# Mutating a nanobody against an ArsR family regulator

The target is an ArsR family transcriptional regulator from Paracoccus.

Target sequence: MPDHGSNQTRTLEVITAEHRALAILRALARSPSGRSNEEILGSWLGQLGMPSSRVTLRDTLDHLATRGLIAISQIQNLKVAEITRQGQEVGEGIVVTEGISRPGADCSY

Starting nanobody, numbered sequentially along the chain: QVQLQESGGGLVQAGGSLRLSCAASGSSVSSYSTTWYRQAPGKQREWVATMFSNGGTNYASSVEGRFTLSRDNAKNTVYLQMNSLKPEDTAVYYCNLFVDFRDYWGQGTQVTVSS

Predicted structure:
């Protein structure tokens, strides 16, 4: 019984994480300057039903940056993310990449 | 109310050039990101390029080096200069402005590149 619940929970967490990553890329690409900070992104994800802890959000941002999909800078203790061309291709669904959900034609976020 | 009007499409030979315009009213192109998309018959809409409010740009890899965005704030217009056109660039081109969590679209302009 616990194994089924644990397996289902991890599967749902993976699906949620893939959508969270996509939502970050799309929010950045639609921001006026292509940039946003972790507080704004965290609040936006919460509104979308995909909340994450500060640690999880920072891990997600670091992962996206390692893949060249965003650039991270820091102002004091605040991470700021900026969309890259590669990140925009993924966020727009042109490039499919592991760990990030592909947007449908009518993606709402 | 925000409205967008694309123009500048047409028929051109491969290797030729076209300049598309996206004229906005009801909102300033300098305050928001402006994006060009295209849709060929039987295909899904495809991102082409984005100009951010600060003037920064991103291009899809399929058009980078051939297409260039520019902006005239006095005319409230974003331009897409398309050089070295290929038959695969044939599509309806749409301009999009994202204002206050809403997408605004123009009606589109047809670009046809003959071989």

All structures and effects on binding here are computed, and none has been measured.

## Trial 1: Phe98 to Arg and Phe101 to Ile

In the nanobody's CDR3, Phe98 rests against target Arg30 and Phe101 against target Trp44. Replacing both is expected to hurt badly. The variant has no reliable binding pose, perhaps because two aromatic contacts are removed and a positive charge arrives beside Arg30. The starting design stays.

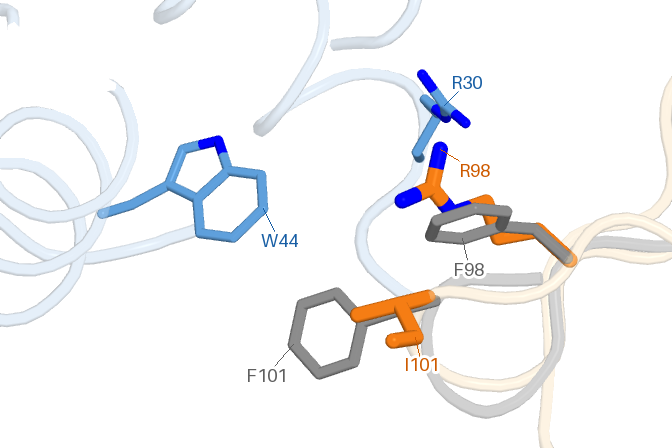
Phe98 to Arg and Phe101 to Ile, overlaid on the earlier pose near target Arg30 and Trp44, with old side chains gray, new ones orange and target residues blue. The close-ups each come from a single predicted structure, whose polar contacts are dashed; the discussion ignores those that don't recur across predictions.

## Trial 2: Tyr32 to Asn and Asn58 to Gly

Tyr32 in CDR1 only grazes target Pro32, while Asn58 in CDR2 lies against target Arg85 and hydrogen bonds to Gln88. Predicted affinity is far lower, and the pair is dropped. The pose is uncertain, but glycine cannot supply a side-chain hydrogen bond, which may contribute.

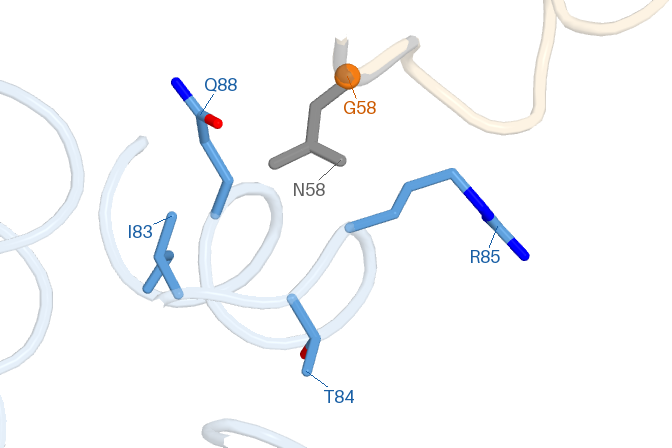
Asn58 to Gly, overlaid on the earlier pose near target Arg85 and Gln88.

## Trial 3: Asn54 to Tyr and Phe98 to Tyr

Asn54 in CDR2 brushes target Pro32 and Ser33, and Phe98 meets target Arg30. The two tyrosines are expected to hurt greatly and are not kept. No dependable pose emerges. Position 98 remains aromatic, so either its added hydroxyl or the bulk at 54 could be responsible.

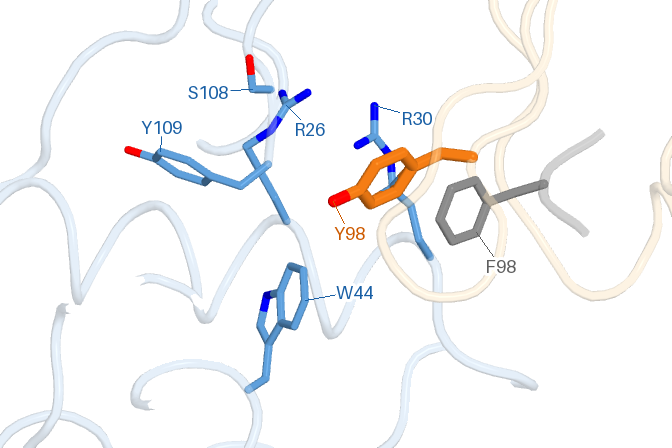
Phe98 to Tyr, with target Arg26, Arg30 and Trp44.

## Trial 4: Ser33 to Asp and Ser53 to Phe

The nanobody's Ser33, in CDR1, lightly touches target Ala29 through Pro32. Ser53 in CDR2 sits against target Pro32 and hydrogen bonds to its backbone through both main chain and side chain. Predicted affinity is much lower, so both serines stay. The variant cannot be placed reliably; a phenyl ring lacks serine's hydroxyl and may crowd this close contact.

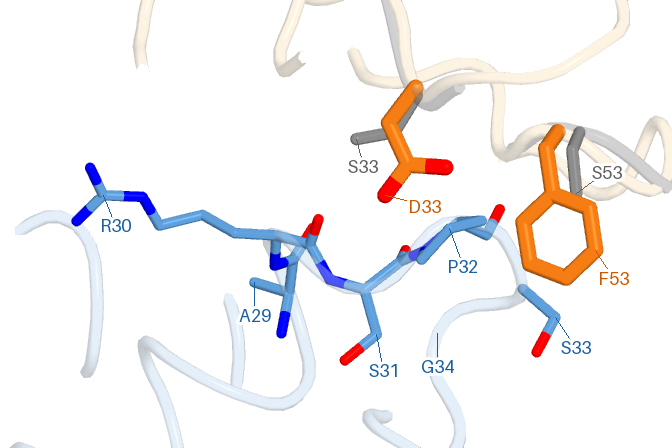
Ser33 to Asp and Ser53 to Phe, overlaid on the earlier pose beside target Ala29 through Gly34.

## Trial 5: Phe52 to Tyr and Ser53 to Asn

Phe52 in CDR2 nestles among target Ala29, Pro32, Ser33, Gly34 and Ile83, next to the bonds from Ser53 to target Pro32. Though conservative, the mutations are expected to hurt severely and are discarded. The pose is unresolved. Both side chains grow, which suggests little spare room here.

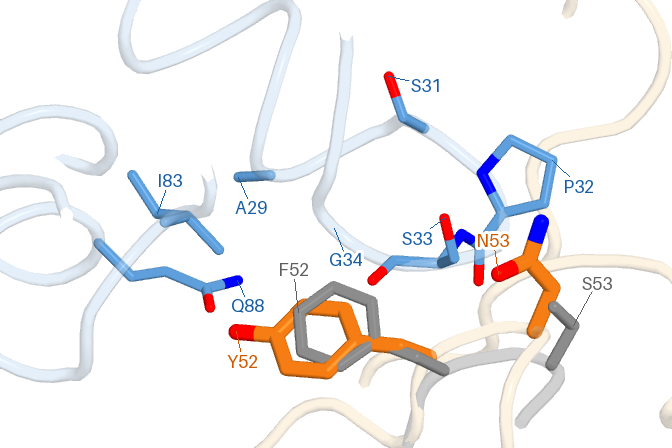
Phe52 to Tyr and Ser53 to Asn, overlaid on the earlier pose near target Ala29, Pro32 and Ile83.

## Trial 6: Phe52 to Leu and Phe98 to Leu

Phe52 covers the patch around target Pro32 and Ile83, and Phe98 contacts target Arg30. With two leucines, predicted affinity is far lower, and the starting design remains. No convincing pose is found. Leucine is hydrophobic but has no flat face, so shape probably matters at one or both sites.

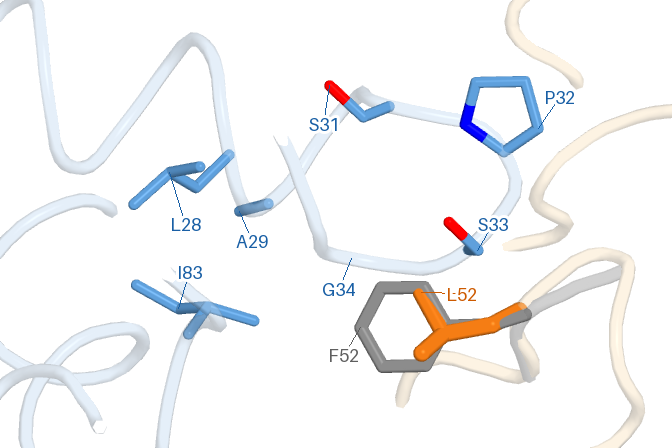
Phe52 to Leu, overlaid on the earlier pose near target Ala29, Pro32 and Ile83.

## Trial 7: Ser33 to Thr and Phe101 to Leu

The nanobody's Ser33 skims target Ala29 through Pro32, while Phe101 leans on target Trp44. This pair is expected to hurt substantially and is set aside. Its pose is unreliable. Threonine's extra methyl may not fit, or leucine may be a poorer partner for the tryptophan ring.

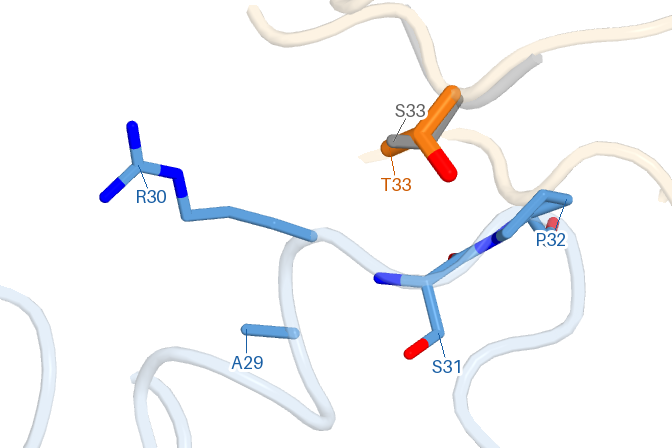
Ser33 to Thr, overlaid on the earlier pose beside target Ala29 through Pro32.

## Trial 8: Phe52 to Trp and Asp103 to Trp

Phe52 sits between target Pro32 and Ile83, and Asp103 in CDR3 forms a salt bridge with target Arg30. Predicted affinity is much lower, so neither tryptophan is kept. The complex is poorly defined. Tryptophan cannot make the salt bridge, and it may also be too large at 52.

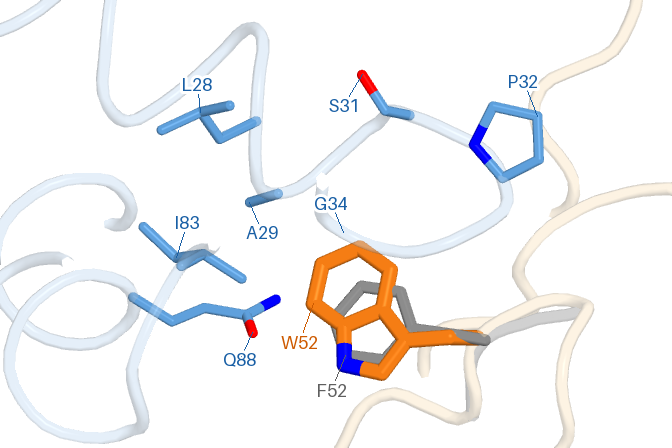
Phe52 to Trp, overlaid on the earlier pose near target Ala29, Pro32 and Ile83.

## Trial 9: Ser31 to Tyr and Asp103 to Gln

The nanobody's Ser31, in CDR1, hardly reaches target Pro32, whereas Asp103 pairs with target Arg30. The mutations are expected to hurt considerably and are dropped. Again there is no trustworthy pose. Glutamine is polar but neutral, so the lost charge is a plausible cause, though the tyrosine may share responsibility.

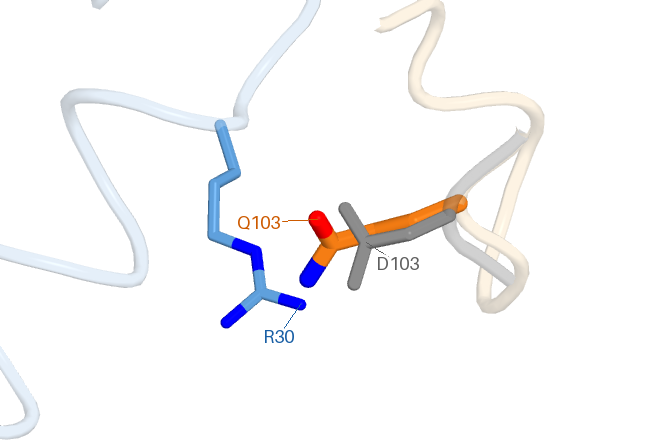
Asp103 to Gln, overlaid on the earlier pose beside target Arg30.

## Trial 10: Ser53 to Arg and Asn58 to Lys

Ser53 hydrogen bonds to the backbone of target Pro32, and Asn58 contacts target Arg85 and Gln88. Predicted affinity is far lower, leaving the starting design in place. The variant finds no clear pose. Arginine may be too long for position 53, and lysine could be repelled by Arg85.

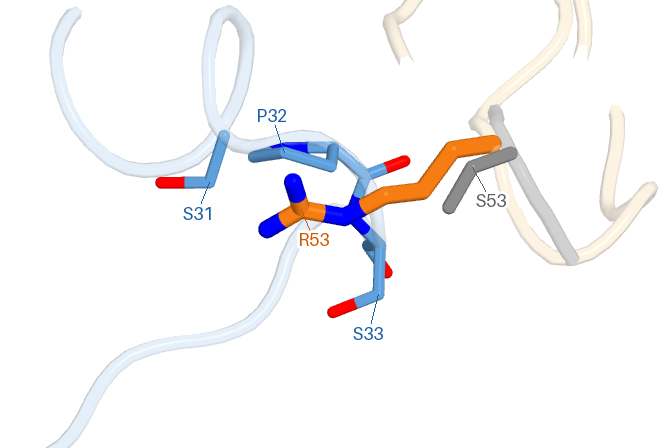
Ser53 to Arg, overlaid on the earlier pose beside target Ser31, Pro32 and Ser33.

## Trial 11: Phe52 to Tyr and Ser53 to Glu

Phe52 and Ser53 together hold the target loop around Pro32. Changing them this way is expected to hurt badly, and both are retained as they were. The pose is uncertain. Trial 5 also contains Tyr52, so its hydroxyl may be the problem, but both trials also enlarge residue 53.

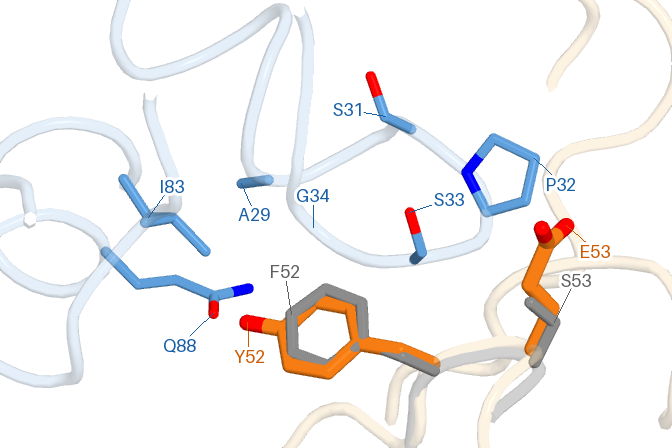
Phe52 to Tyr and Ser53 to Glu, overlaid on the earlier pose near target Pro32, Gly34 and Ile83.

## Trial 12: Ser31 to Asp and Phe98 to Trp

The nanobody's Ser31 grazes target Pro32, and Phe98 rests on target Arg30. Predicted affinity is higher, making this the best design so far.

Asp31 still only grazes Pro32, but Trp98 touches target Ala27 and Trp44 as well as Arg30. Elsewhere, the nanobody's Ser33 gains a hydrogen bond to the backbone of target Pro32, and the backbone of its Tyr59 gains one to target Arg85. The broader ring probably covers more of the target, although its effect is not isolated.

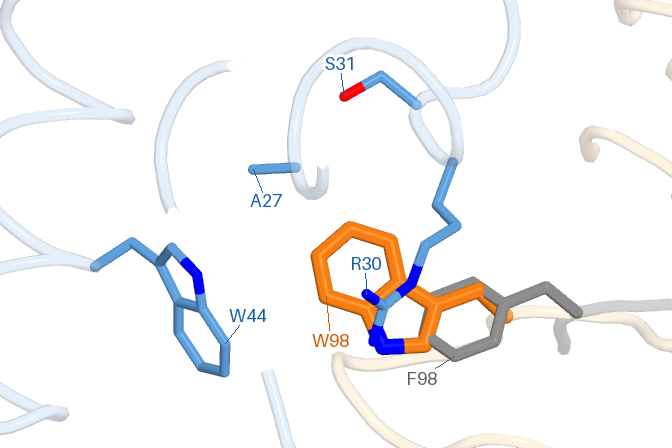
Phe98 to Trp, with target Ala27, Arg30 and Trp44.

## Trial 13: Asp31 to Ser and Asn54 to Asp

The nanobody's Asp31 lightly touches target Pro32, and Asn54 brushes target Pro32 and Ser33. These mutations are expected to help, and both are carried forward.

The restored Ser31 remains marginal, and Asp54 makes no lasting target contact. The nanobody's Ser33 even loses its packing against target Arg30 and its hydrogen bonds to the backbones of target Ser31 and Pro32. The contacts do not explain the gain.

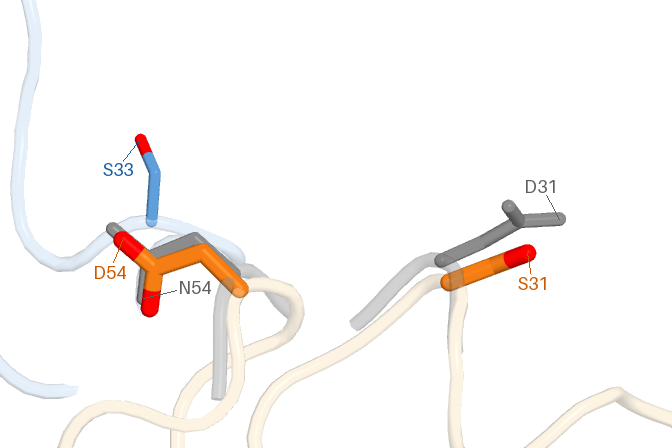
Asn54 to Asp and Asp31 to Ser, with target Ser33.

## Trial 14: Ser33 to Lys and Tyr59 to Phe

In the best design so far, the nanobody's Ser33 hydrogen bonds to the backbone of target Arg30, and Tyr59 in CDR2 just reaches target Arg85. Predicted affinity is much lower, so the pair is discarded. No reliable pose remains. A long, positive lysine may fit poorly beside Arg30, though the lost hydroxyl at 59 could also matter.

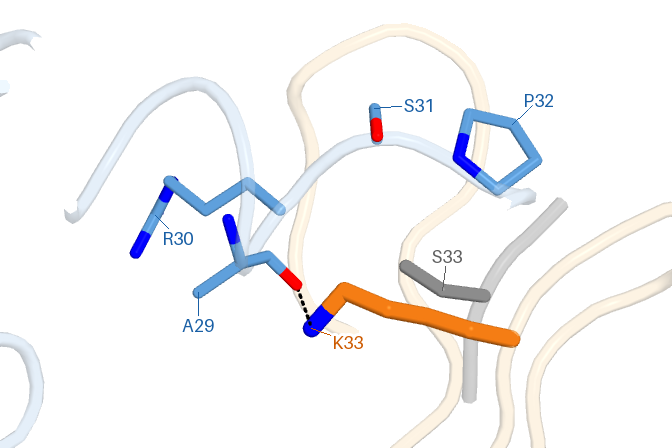
Ser33 to Lys, with target Ala29 through Pro32.

## Trial 15: Tyr32 to Trp and Phe52 to Arg

Tyr32 skims target Pro32, while Phe52 fills the patch between that proline and target Ile83. The combination is expected to hurt greatly and is not kept. Its pose is unresolved. Arginine would put a charge on a largely nonpolar surface, the likelier difficulty of the two.

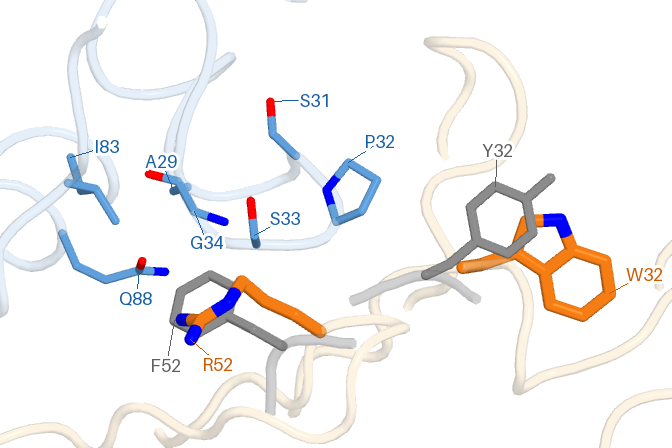
Phe52 to Arg and Tyr32 to Trp, with target Ala29, Pro32 and Ile83.

## Trial 16: Tyr32 to Ile and Ser33 to Asp

Tyr32 has only slight contact with target Pro32, and the nanobody's Ser33 bonds to the backbone of target Arg30. Predicted affinity is far lower, and the trial 13 design stays. The variant cannot be placed with confidence. As in trial 4, aspartate may be too large at 33 or unfavorable near backbone carbonyls.

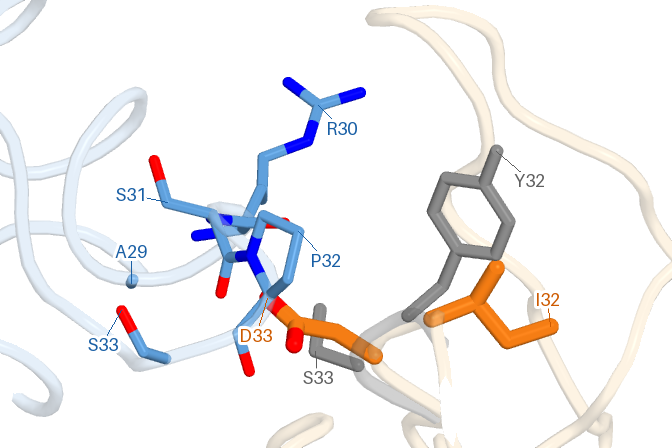
Ser33 to Asp and Tyr32 to Ile, overlaid on the earlier pose beside target Ala29 through Ser33.

## Trial 17: Tyr32 to Val and Ser33 to Ala

The same CDR1 residues change: Tyr32, at the edge of target Pro32, and Ser33, bonded to the backbone of target Arg30. This pair is expected to help and gives a new best design so far.

Val32 grazes Pro32, and Ala33 lightly touches target Ala29 through Pro32 without the hydrogen bond. The nanobody's Glu64 stops packing against target Arg85 but keeps their salt bridge. No new contact explains the gain. Since every larger residue tried at 33 appears in a poorer variant, small size may matter more than the hydroxyl.

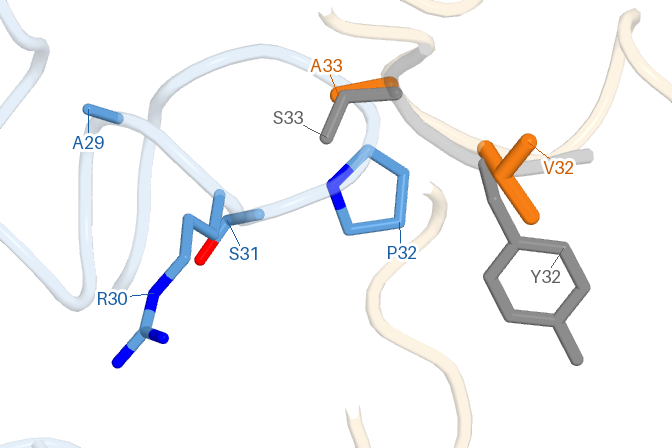
Ser33 to Ala and Tyr32 to Val, with target Ala29 through Pro32.

## Trial 18: Ser53 to Asp and Trp98 to Gln

Ser53 bonds to the backbone of target Pro32, and Trp98 spans target Ala27, Arg30 and Trp44. Predicted affinity is much lower, so both mutations are dropped. There is no dependable pose. Glutamine lacks the ring's broad surface, and a charged aspartate cannot donate serine's side-chain hydrogen bond.

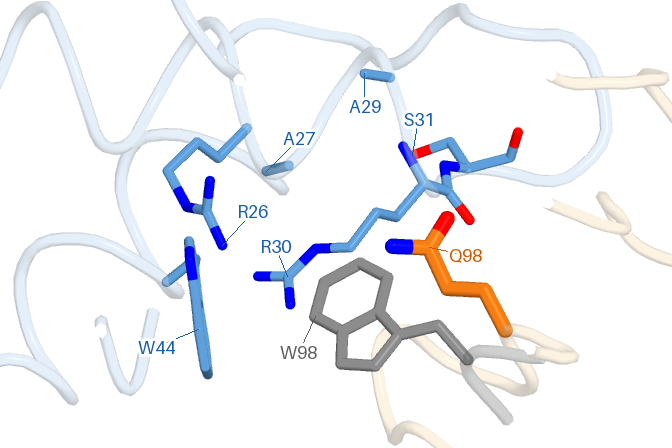
Trp98 to Gln, overlaid on the earlier pose near target Ala27, Arg30 and Trp44.

## The overall best design

The trial 17 design is best overall, with a confidently modelled interface and far higher predicted affinity than the start. It carries Tyr32 to Val, Ser33 to Ala, Asn54 to Asp and Phe98 to Trp.

Final sequence: QVQLQESGGGLVQAGGSLRLSCAASGSSVSSVATTWYRQAPGKQREWVATMFSDGGTNYASSVEGRFTLSRDNAKNTVYLQMNSLKPEDTAVYYCNLWVDFRDYWGQGTQVTVSS

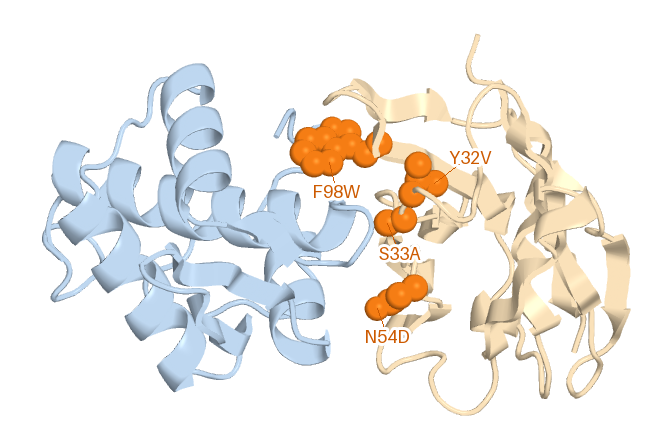
The whole final complex, with the target pale blue, the nanobody pale orange and side chains that differ from the start as orange spheres.

## What this target wants from a binder

Every trial changes two residues, so preferences at single positions are inferences. Around target Pro32, the predictions favor the nanobody's Phe52 for packing, Ser53 for backbone hydrogen bonds and a small residue such as alanine at 33. Val32 and Asp54 accompany gains for unclear reasons. Around target Arg30 and Trp44, they favor the rings of Trp98 and Phe101, with Asp103 supplying a salt bridge.

The nanobody's Asn58 engages target Arg85 and Gln88, supported by framework contacts that no trial tests. Thr50, Ser61 and Tyr37 hydrogen bond to target Gln88, Glu89 and Glu92, respectively, while Trp47 lies against all three and Ile94. Glu64 pairs with target Arg85, and Gln44 and Arg45 reach target Ala105.

The predictions disfavor replacing Phe52, enlarging residues 33 or 53, losing the CDR3 rings or the charge at 103, and placing positive side chains beside target Arg30 or Arg85.